The target is a peptidase A2 domain-containing protein from the TACK group.

Target sequence: MGLVYVDAVVKHGDKSVPVKLLVDSGAVYTVLRRDVWEYLGLKPMQEMEFVLADGTVIRRWVSEAVIELRGYGERHTPVVLGETEDENLLGTVTLEIFGLVLDPFRRELRPARMLMK

Starting nanobody, numbered sequentially rather than by an antibody scheme: QWQLVESGGGLVQAGGSLRLSCTASGRSFSDYVMGWYRQTAGNEREWVAFIYPDGSTKYADSVKGRFTISRDNAKNTVYLQMNSLKPEDTAVYYCARFRDSRGPLGSLVYWGQGTPVTVSS

The two are predicted to dock like this:
Amino acid sequence: MGLVYVDAVVKHGDKSVPVKLLVDSGAVYTVLRRDVWEYLGLKPMQEMEFVLADGTVIRRWVSEAVIELRGYGERHTPVVLGETEDENLLGTVTLEIFGLVLDPFRRELRPARMLMK
Amino acid sequence: QWQLVESGGGLVQAGGSLRLSCTASGRSFSDYVMGWYRQTAGNEREWVAFIYPDGSTKYADSVKGRFTISRDNAKNTVYLQMNSLKPEDTAVYYCARFRDSRGPLGSLVYWGQGTPVTVSS
Repeated sequence: MGLVYVDAVVKHGDKSVPVKLLVDSGAVYTVLRRDVWEYLGLKPMQEMEFVLADGTVIRRWVSEAVIELRGYGERHTPVVLGETEDENLLGTVTLEIFGLVLDPFRRELRPARMLMK
Repeated sequence: QWQLVESGGGLVQAGGSLRLSCTASGRSFSDYVMGWYRQTAGNEREWVAFIYPDGSTKYADSVKGRFTISRDNAKNTVYLQMNSLKPEDTAVYYCARFRDSRGPLGSLVYWGQGTPVTVSS
């Protein structure tokens, strides 16, 4: 399955940064590279732990930003404050906040069929 | 914040057995990987055992053949049966919940509060 990117604008206070986000259904939180969140002035709010495939635990700080997706408006969403080598990723929490799912065959985001939980 | 509650820890002599339980609140328990980690003072948490949604299991080499992980999805509970305990098994044992995800950062893990296990010689 090929990679799917979406254009977004990440915002905090009076600053904004256009970014390309790799849609990653395996990522819980959206991840921003260091240069993005440092410019925006995002501050760490909570340290969270992640389990890698080999059982190893890593730690990353989580913050909050506003993300605008063209055609879908903007929403507040938690974001992981990525390290220099991390990718800009669009995670499942942000997709759920927007009410969107990835259509992997059409390589695009689309509105989810809502099954209220 | 945390919806995982461990129980069953305690003091036991080497060669003995303990059964740990971890009960999760909320829905969709059956969709998560459940697991156990353990931690001694001043060290990082060490993987012990995982049980996947399909029922498959994995164990750290140090516990294979002695520990058995199982789950009861109707009770939202995961168990760790620990047999042939050794002093080296002394640790605080933590229940873990995460999705089976292969993203670059793996999966967000949620922890219980921990239950201490002491194995005396």

Every structure and outcome here is a computer prediction, with nothing measured in a lab.

## Step 1: S107Y

In the binder's CDR3 loop, Ser107 shares a backbone hydrogen bond with target Val51. What happens with tyrosine there?

The variant ranks lower, and the starting design stays as the baseline. No reliable pose emerges, though a ring may be too bulky where the two backbones meet.

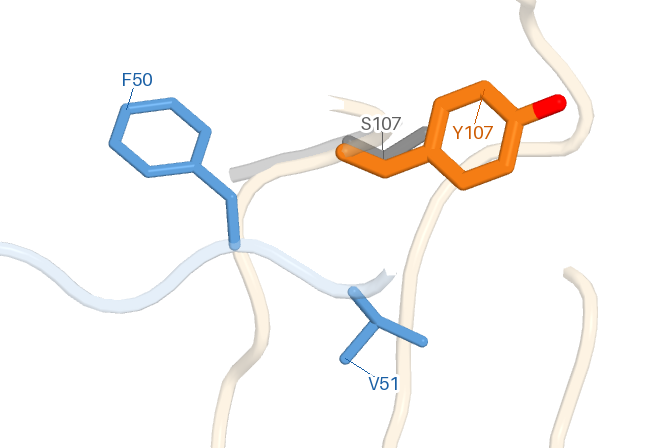
S107Y beside target Phe50 and Val51, with the old side chain gray, the new one orange and target residues blue. Here and below, any dashes link polar atoms that lie close in one sampled model; some don't hold up in repeat predictions, and the text doesn't count them.

## Step 2: F98L/P104L

Binder Phe98 rests on target Val51, and Pro104 on target Leu89. Can leucine serve at both positions?

The pair brings a predicted loss. With the binding mode uncertain, neither mutation can be singled out.

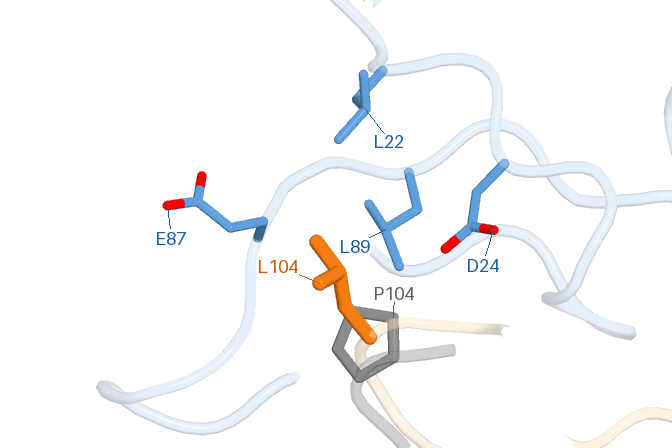
P104L near target Leu22, Asp24, Glu87 and Leu89.

## Step 3: F50M/S107I

The binder's Phe50, in CDR2, lies against target Gly55. What if it becomes methionine while Ser107, the partner of target Val51, becomes isoleucine?

The modelled interaction gets much weaker, leaving no dependable pose. Crowding at 107 is again plausible, but methionine could also contribute.

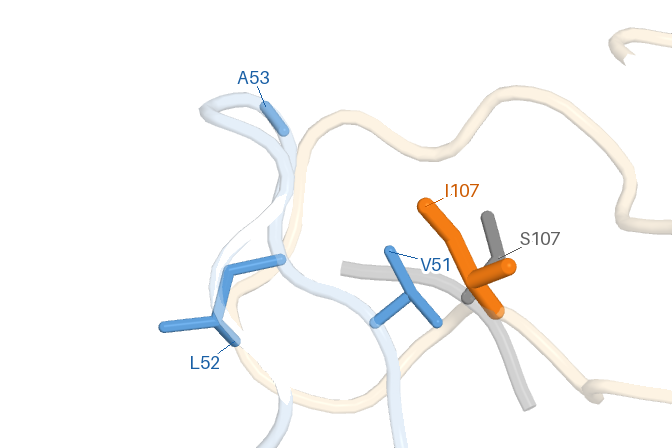
S107I alongside target Val51, Leu52 and Ala53.

## Step 4: L105I

Leu105 in CDR3 touches target Val31, Arg60 and Val80. Does switching to its isomer, isoleucine, matter?

It gives a predicted gain and becomes the baseline. Ile105 keeps target Val31 and Val80 and trades Arg60 for Phe50 and Ile58, while binder Gly103 gains a backbone hydrogen bond to target Gly26. Branching closer to the backbone seems to suit this greasy patch.

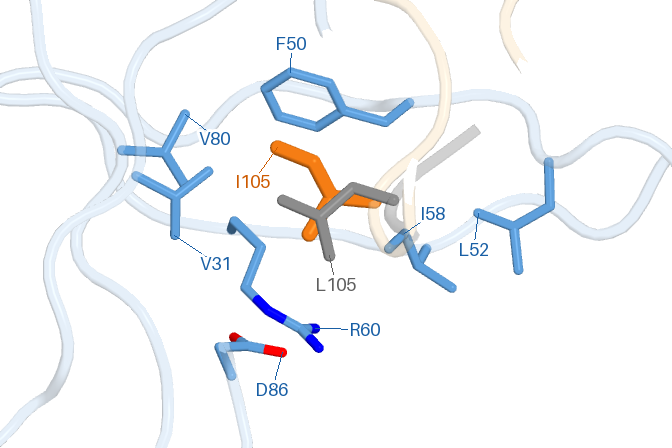
L105I among target Val31, Phe50, Ile58, Arg60 and Val80.

## Step 5: R99T/L108P

In CDR3, Arg99 leans on target Val28, and Leu108 on target Tyr29, Met48 and Phe50. How do threonine and proline fare in their places?

Together they are predicted to destabilize the complex severely. The pose is too uncertain to show why.

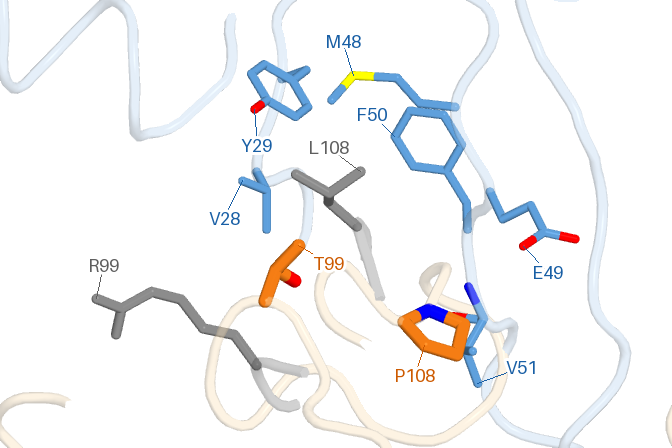
R99T/L108P overlaid on the baseline's pose, near target Val28, Tyr29, Met48 and Phe50.

## Step 6: S101Y/G103A

Binder Ser101 and Gly103 both hydrogen-bond to the backbone of target Gly26. What if they grow into tyrosine and alanine?

This design ranks far lower and cannot be placed with confidence. Added bulk or lost glycine flexibility may disturb the loop's close approach.

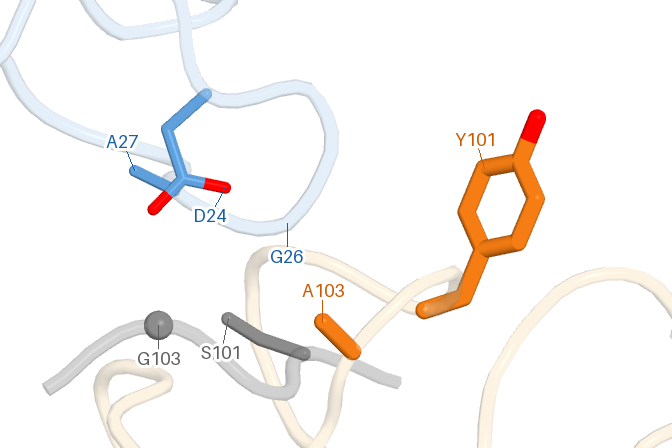
S101Y/G103A overlaid on the baseline's pose, beside target Asp24, Gly26 and Ala27.

## Step 7: P104R

Binder Pro104 sits against target Leu89. What does a long, positively charged arginine do here?

The predicted loss is large. Arg104 touches target Leu22 and Leu89 and forms a salt bridge with Glu87. Other contacts appear too, but binder Ser101 and Gly103 lose their bonds to target Gly26, and Ile105 leaves target Val80. The rearrangement may cost more than the salt bridge returns.

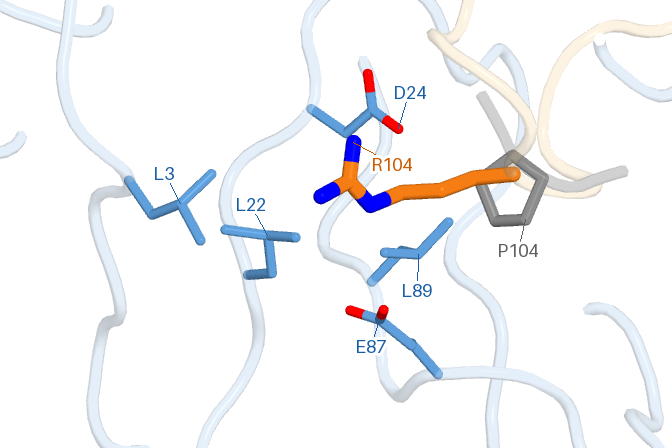
P104R with target Leu22, Glu87 and Leu89.

## Step 8: F98Y

Binder Phe98 contacts target Val51. How much difference does tyrosine's extra hydroxyl make?

The modelled interaction gets far weaker, with no trustworthy pose. One possibility is that the polar group lands in a nonpolar contact without a hydrogen-bond partner.

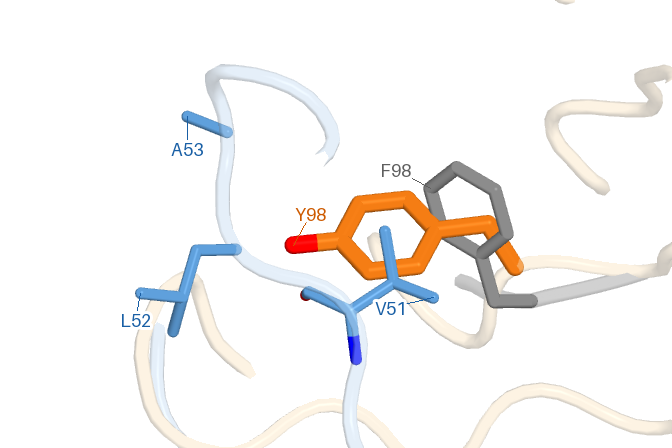
F98Y overlaid on the baseline's pose, near target Val51, Leu52 and Ala53.

## Step 9: D100R/P104R

Asp100 in CDR3 has no steady target contact, while Pro104 still rests on target Leu89. What if both become arginine?

The pair is predicted to stabilize the complex and joins the baseline. Arg104 now makes salt bridges with target Glu85 and Asp86, touches Leu52 and bonds through its backbone to Glu87, despite the like charge of nearby Arg60. Binder Ser101 switches its hydrogen bond to target Asp24, and Arg102 reaches target Leu3.

Arg100 only grazes target Gly26, yet it is all that separates this design from step 7. Replacing a negative charge may let the loop settle differently against these acidic residues.

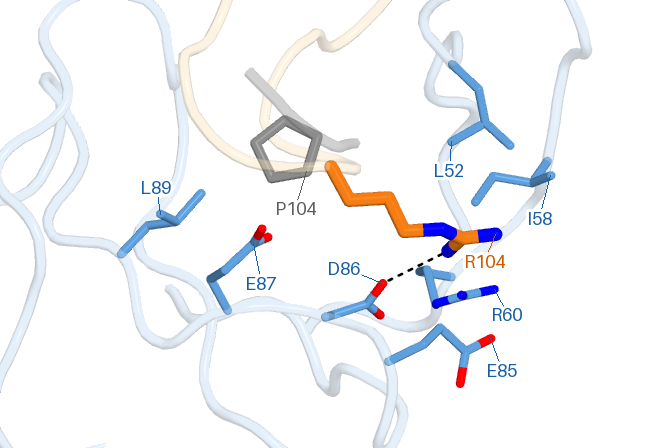
P104R among target Leu52, Arg60, Glu85, Asp86 and Glu87.

## Step 10: G106L

Gly106 in CDR3 brushes target Gly26, Ala27, Val28, Phe50 and Leu89. Is there room for leucine?

The mutation ranks lower. Leu106 finds target Phe50, Leu52 and Ile58, but binder residues 101 to 103 lose their hydrogen bonds to target Asp24. The new packing apparently displaces the loop.

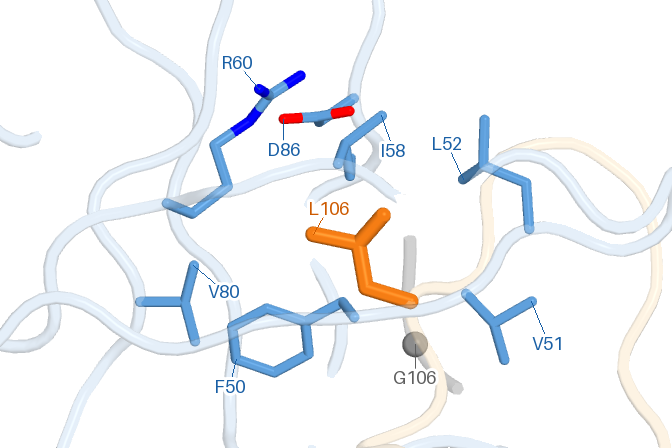
G106L beside target Phe50, Leu52 and Ile58.

## Step 11: G106D

What about replacing that lightly touching glycine with aspartate, shorter than leucine and charged?

A large predicted loss follows. Asp106 takes over the backbone bond to target Val51 from Ser107, while binder Ile105 loses target Val31 and Leu108 loses target Tyr29. This suggests that the loop slips out of position.

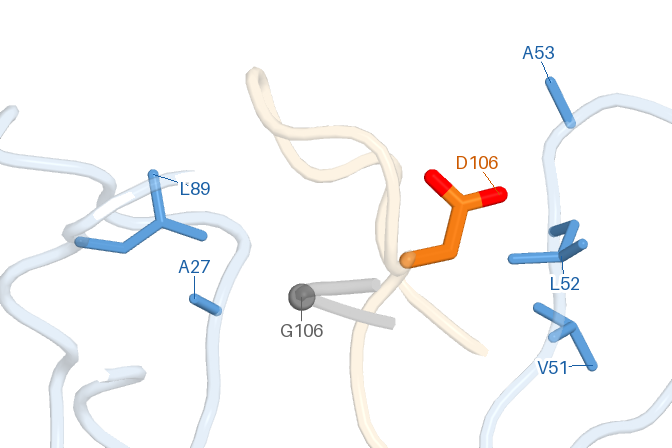
G106D near target Ala27, Val51 and Leu52.

## Step 12: G106A

And alanine, which adds just a methyl group amid Gly106's glancing contacts?

It ranks far lower, without a convincing pose. Since three quite different side chains all lose, this position probably needs glycine's small size or backbone freedom.

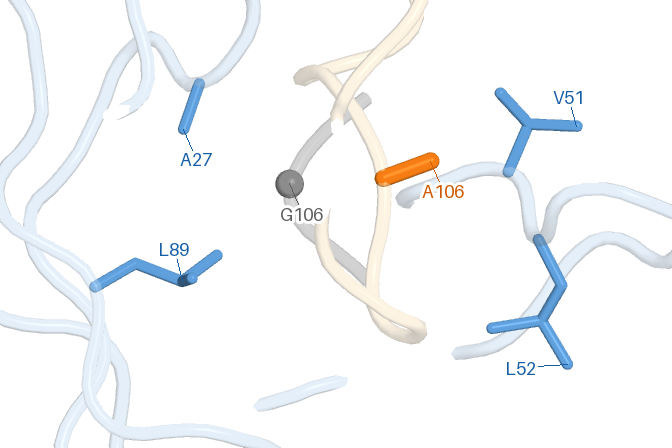
G106A with target Ala27, Val51, Leu52 and Leu89.

## Step 13: R99T/L108P

Binder Arg99 now touches target Gly26, and Leu108 covers target Val28, Tyr29, Met48 and Phe50. How do threonine and proline fare on this baseline?

The modelled interaction gets stronger, and both mutations carry forward. Thr99 hydrogen-bonds to the backbone of target Gly26, and Pro108 keeps leucine's partners. Binder Ser107 gives up its bond to target Val51 and meets Val28, while Ile105 trades target Ile58 and Arg60 for Phe50.

The same pair lost heavily in step 5, before D100R/P104R. Those arginines may set up a loop shape that accommodates it, though the contributions of threonine and proline cannot be separated.

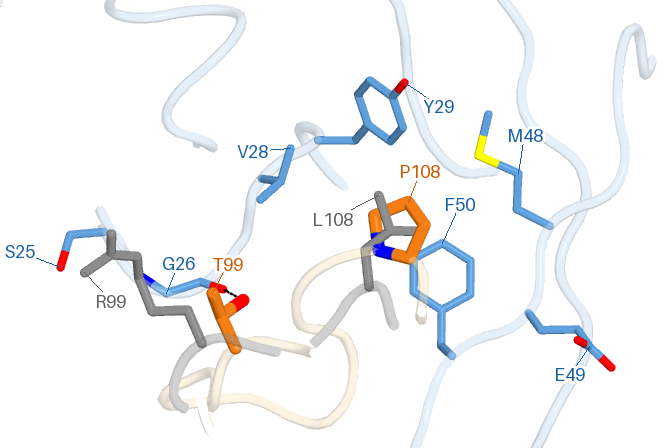
R99T/L108P beside target Gly26, Val28, Tyr29, Met48 and Phe50.

## Step 14: K58G

Lys58 in the binder's CDR2 hydrogen-bonds to the backbone of target Ala53. What happens when glycine removes its side chain?

The change is predicted to destabilize the complex greatly, and no clear pose remains. Losing that bond, or loosening the binder's backbone, could be responsible.

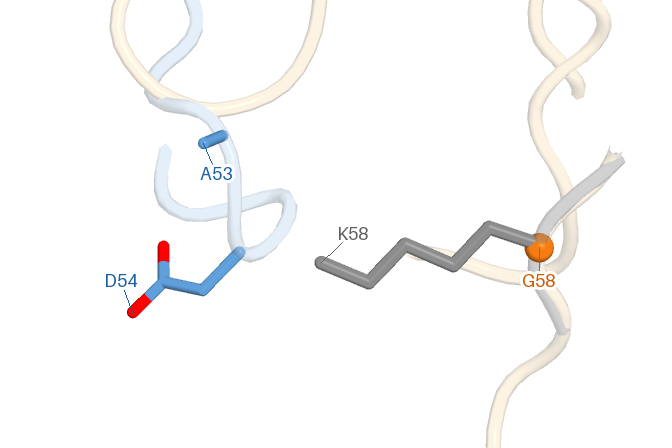
K58G overlaid on the baseline's pose, near target Ala53 and Asp54.

## Step 15: I105W/P108I

Binder Ile105 contacts target Val31, Phe50 and Asp86, and Pro108 covers the patch around target Tyr29. Do the larger tryptophan and isoleucine suit these sites?

The variant ranks far lower. Its placement is unresolved, so overfilling either site is only a guess.

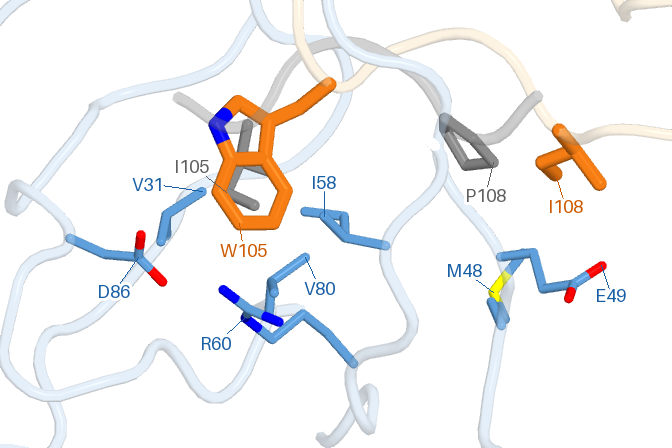
I105W/P108I among target Val31, Met48, Val80 and Asp86.

## Step 16: S101E/I105L

Binder Ser101 bonds to target Asp24, and Ile105 sits against target Val31, Phe50 and Asp86. What comes of glutamate at 101 and a return to leucine at 105?

The result is a steep predicted loss. Glu101 touches target Gly26 instead of bonding to Asp24, and Leu105 keeps only target Phe50. Binder Thr99 and Arg102 also lose their hydrogen bonds. Repulsion from Asp24 and poorer packing may both play a part.

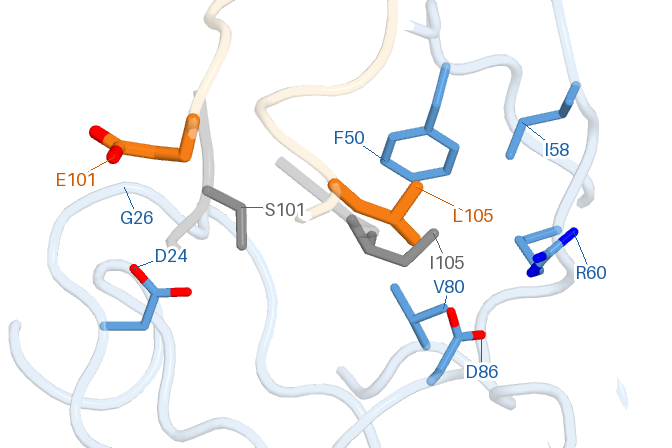
S101E/I105L with target Asp24, Gly26, Phe50 and Asp86.

## What this target wants

The best design comes from step 13. It carries R99T/D100R/P104R/L105I/L108P and ranks far higher than the start, with a confidently predicted interface.

Final sequence: QWQLVESGGGLVQAGGSLRLSCTASGRSFSDYVMGWYRQTAGNEREWVAFIYPDGSTKYADSVKGRFTISRDNAKNTVYLQMNSLKPEDTAVYYCARFTRSRGRIGSPVYWGQGTPVTVSS

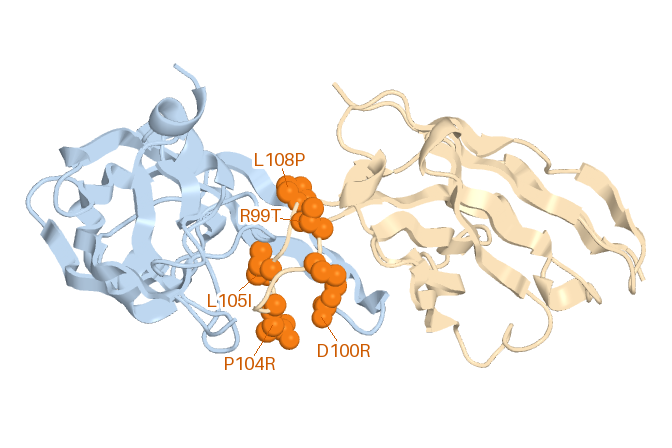
The final complex, with the target pale blue, the binder pale orange and the mutated side chains as orange spheres.

The predictions favor a CDR3 that brings positive and polar side chains to the target's acidic residues. Binder Arg104, accompanied by Arg100, pairs with target Glu85 and Asp86. Binder Ser101 and Arg102 hold target Asp24, and Thr99 bonds to target Gly26.

They also favor compact nonpolar residues around target Phe50, namely binder Ile105 and Pro108, along with Phe98 against target Val51 and glycine at 106. Binder Lys58 bonds to target Ala53. Binder Tyr37, Trp47, Phe50, Val109 and Trp111 line the target strands spanning Glu49 to Val57, though none is tested alone.

The changes to avoid, on these predictions, are side chains at binder position 106, a hydroxyl on Phe98, removal of Lys58's side chain, bulk at 107 and probably negative charge near target Asp24. Context matters too: both P104R and R99T/L108P give large predicted losses in one setting and belong to the best design in another.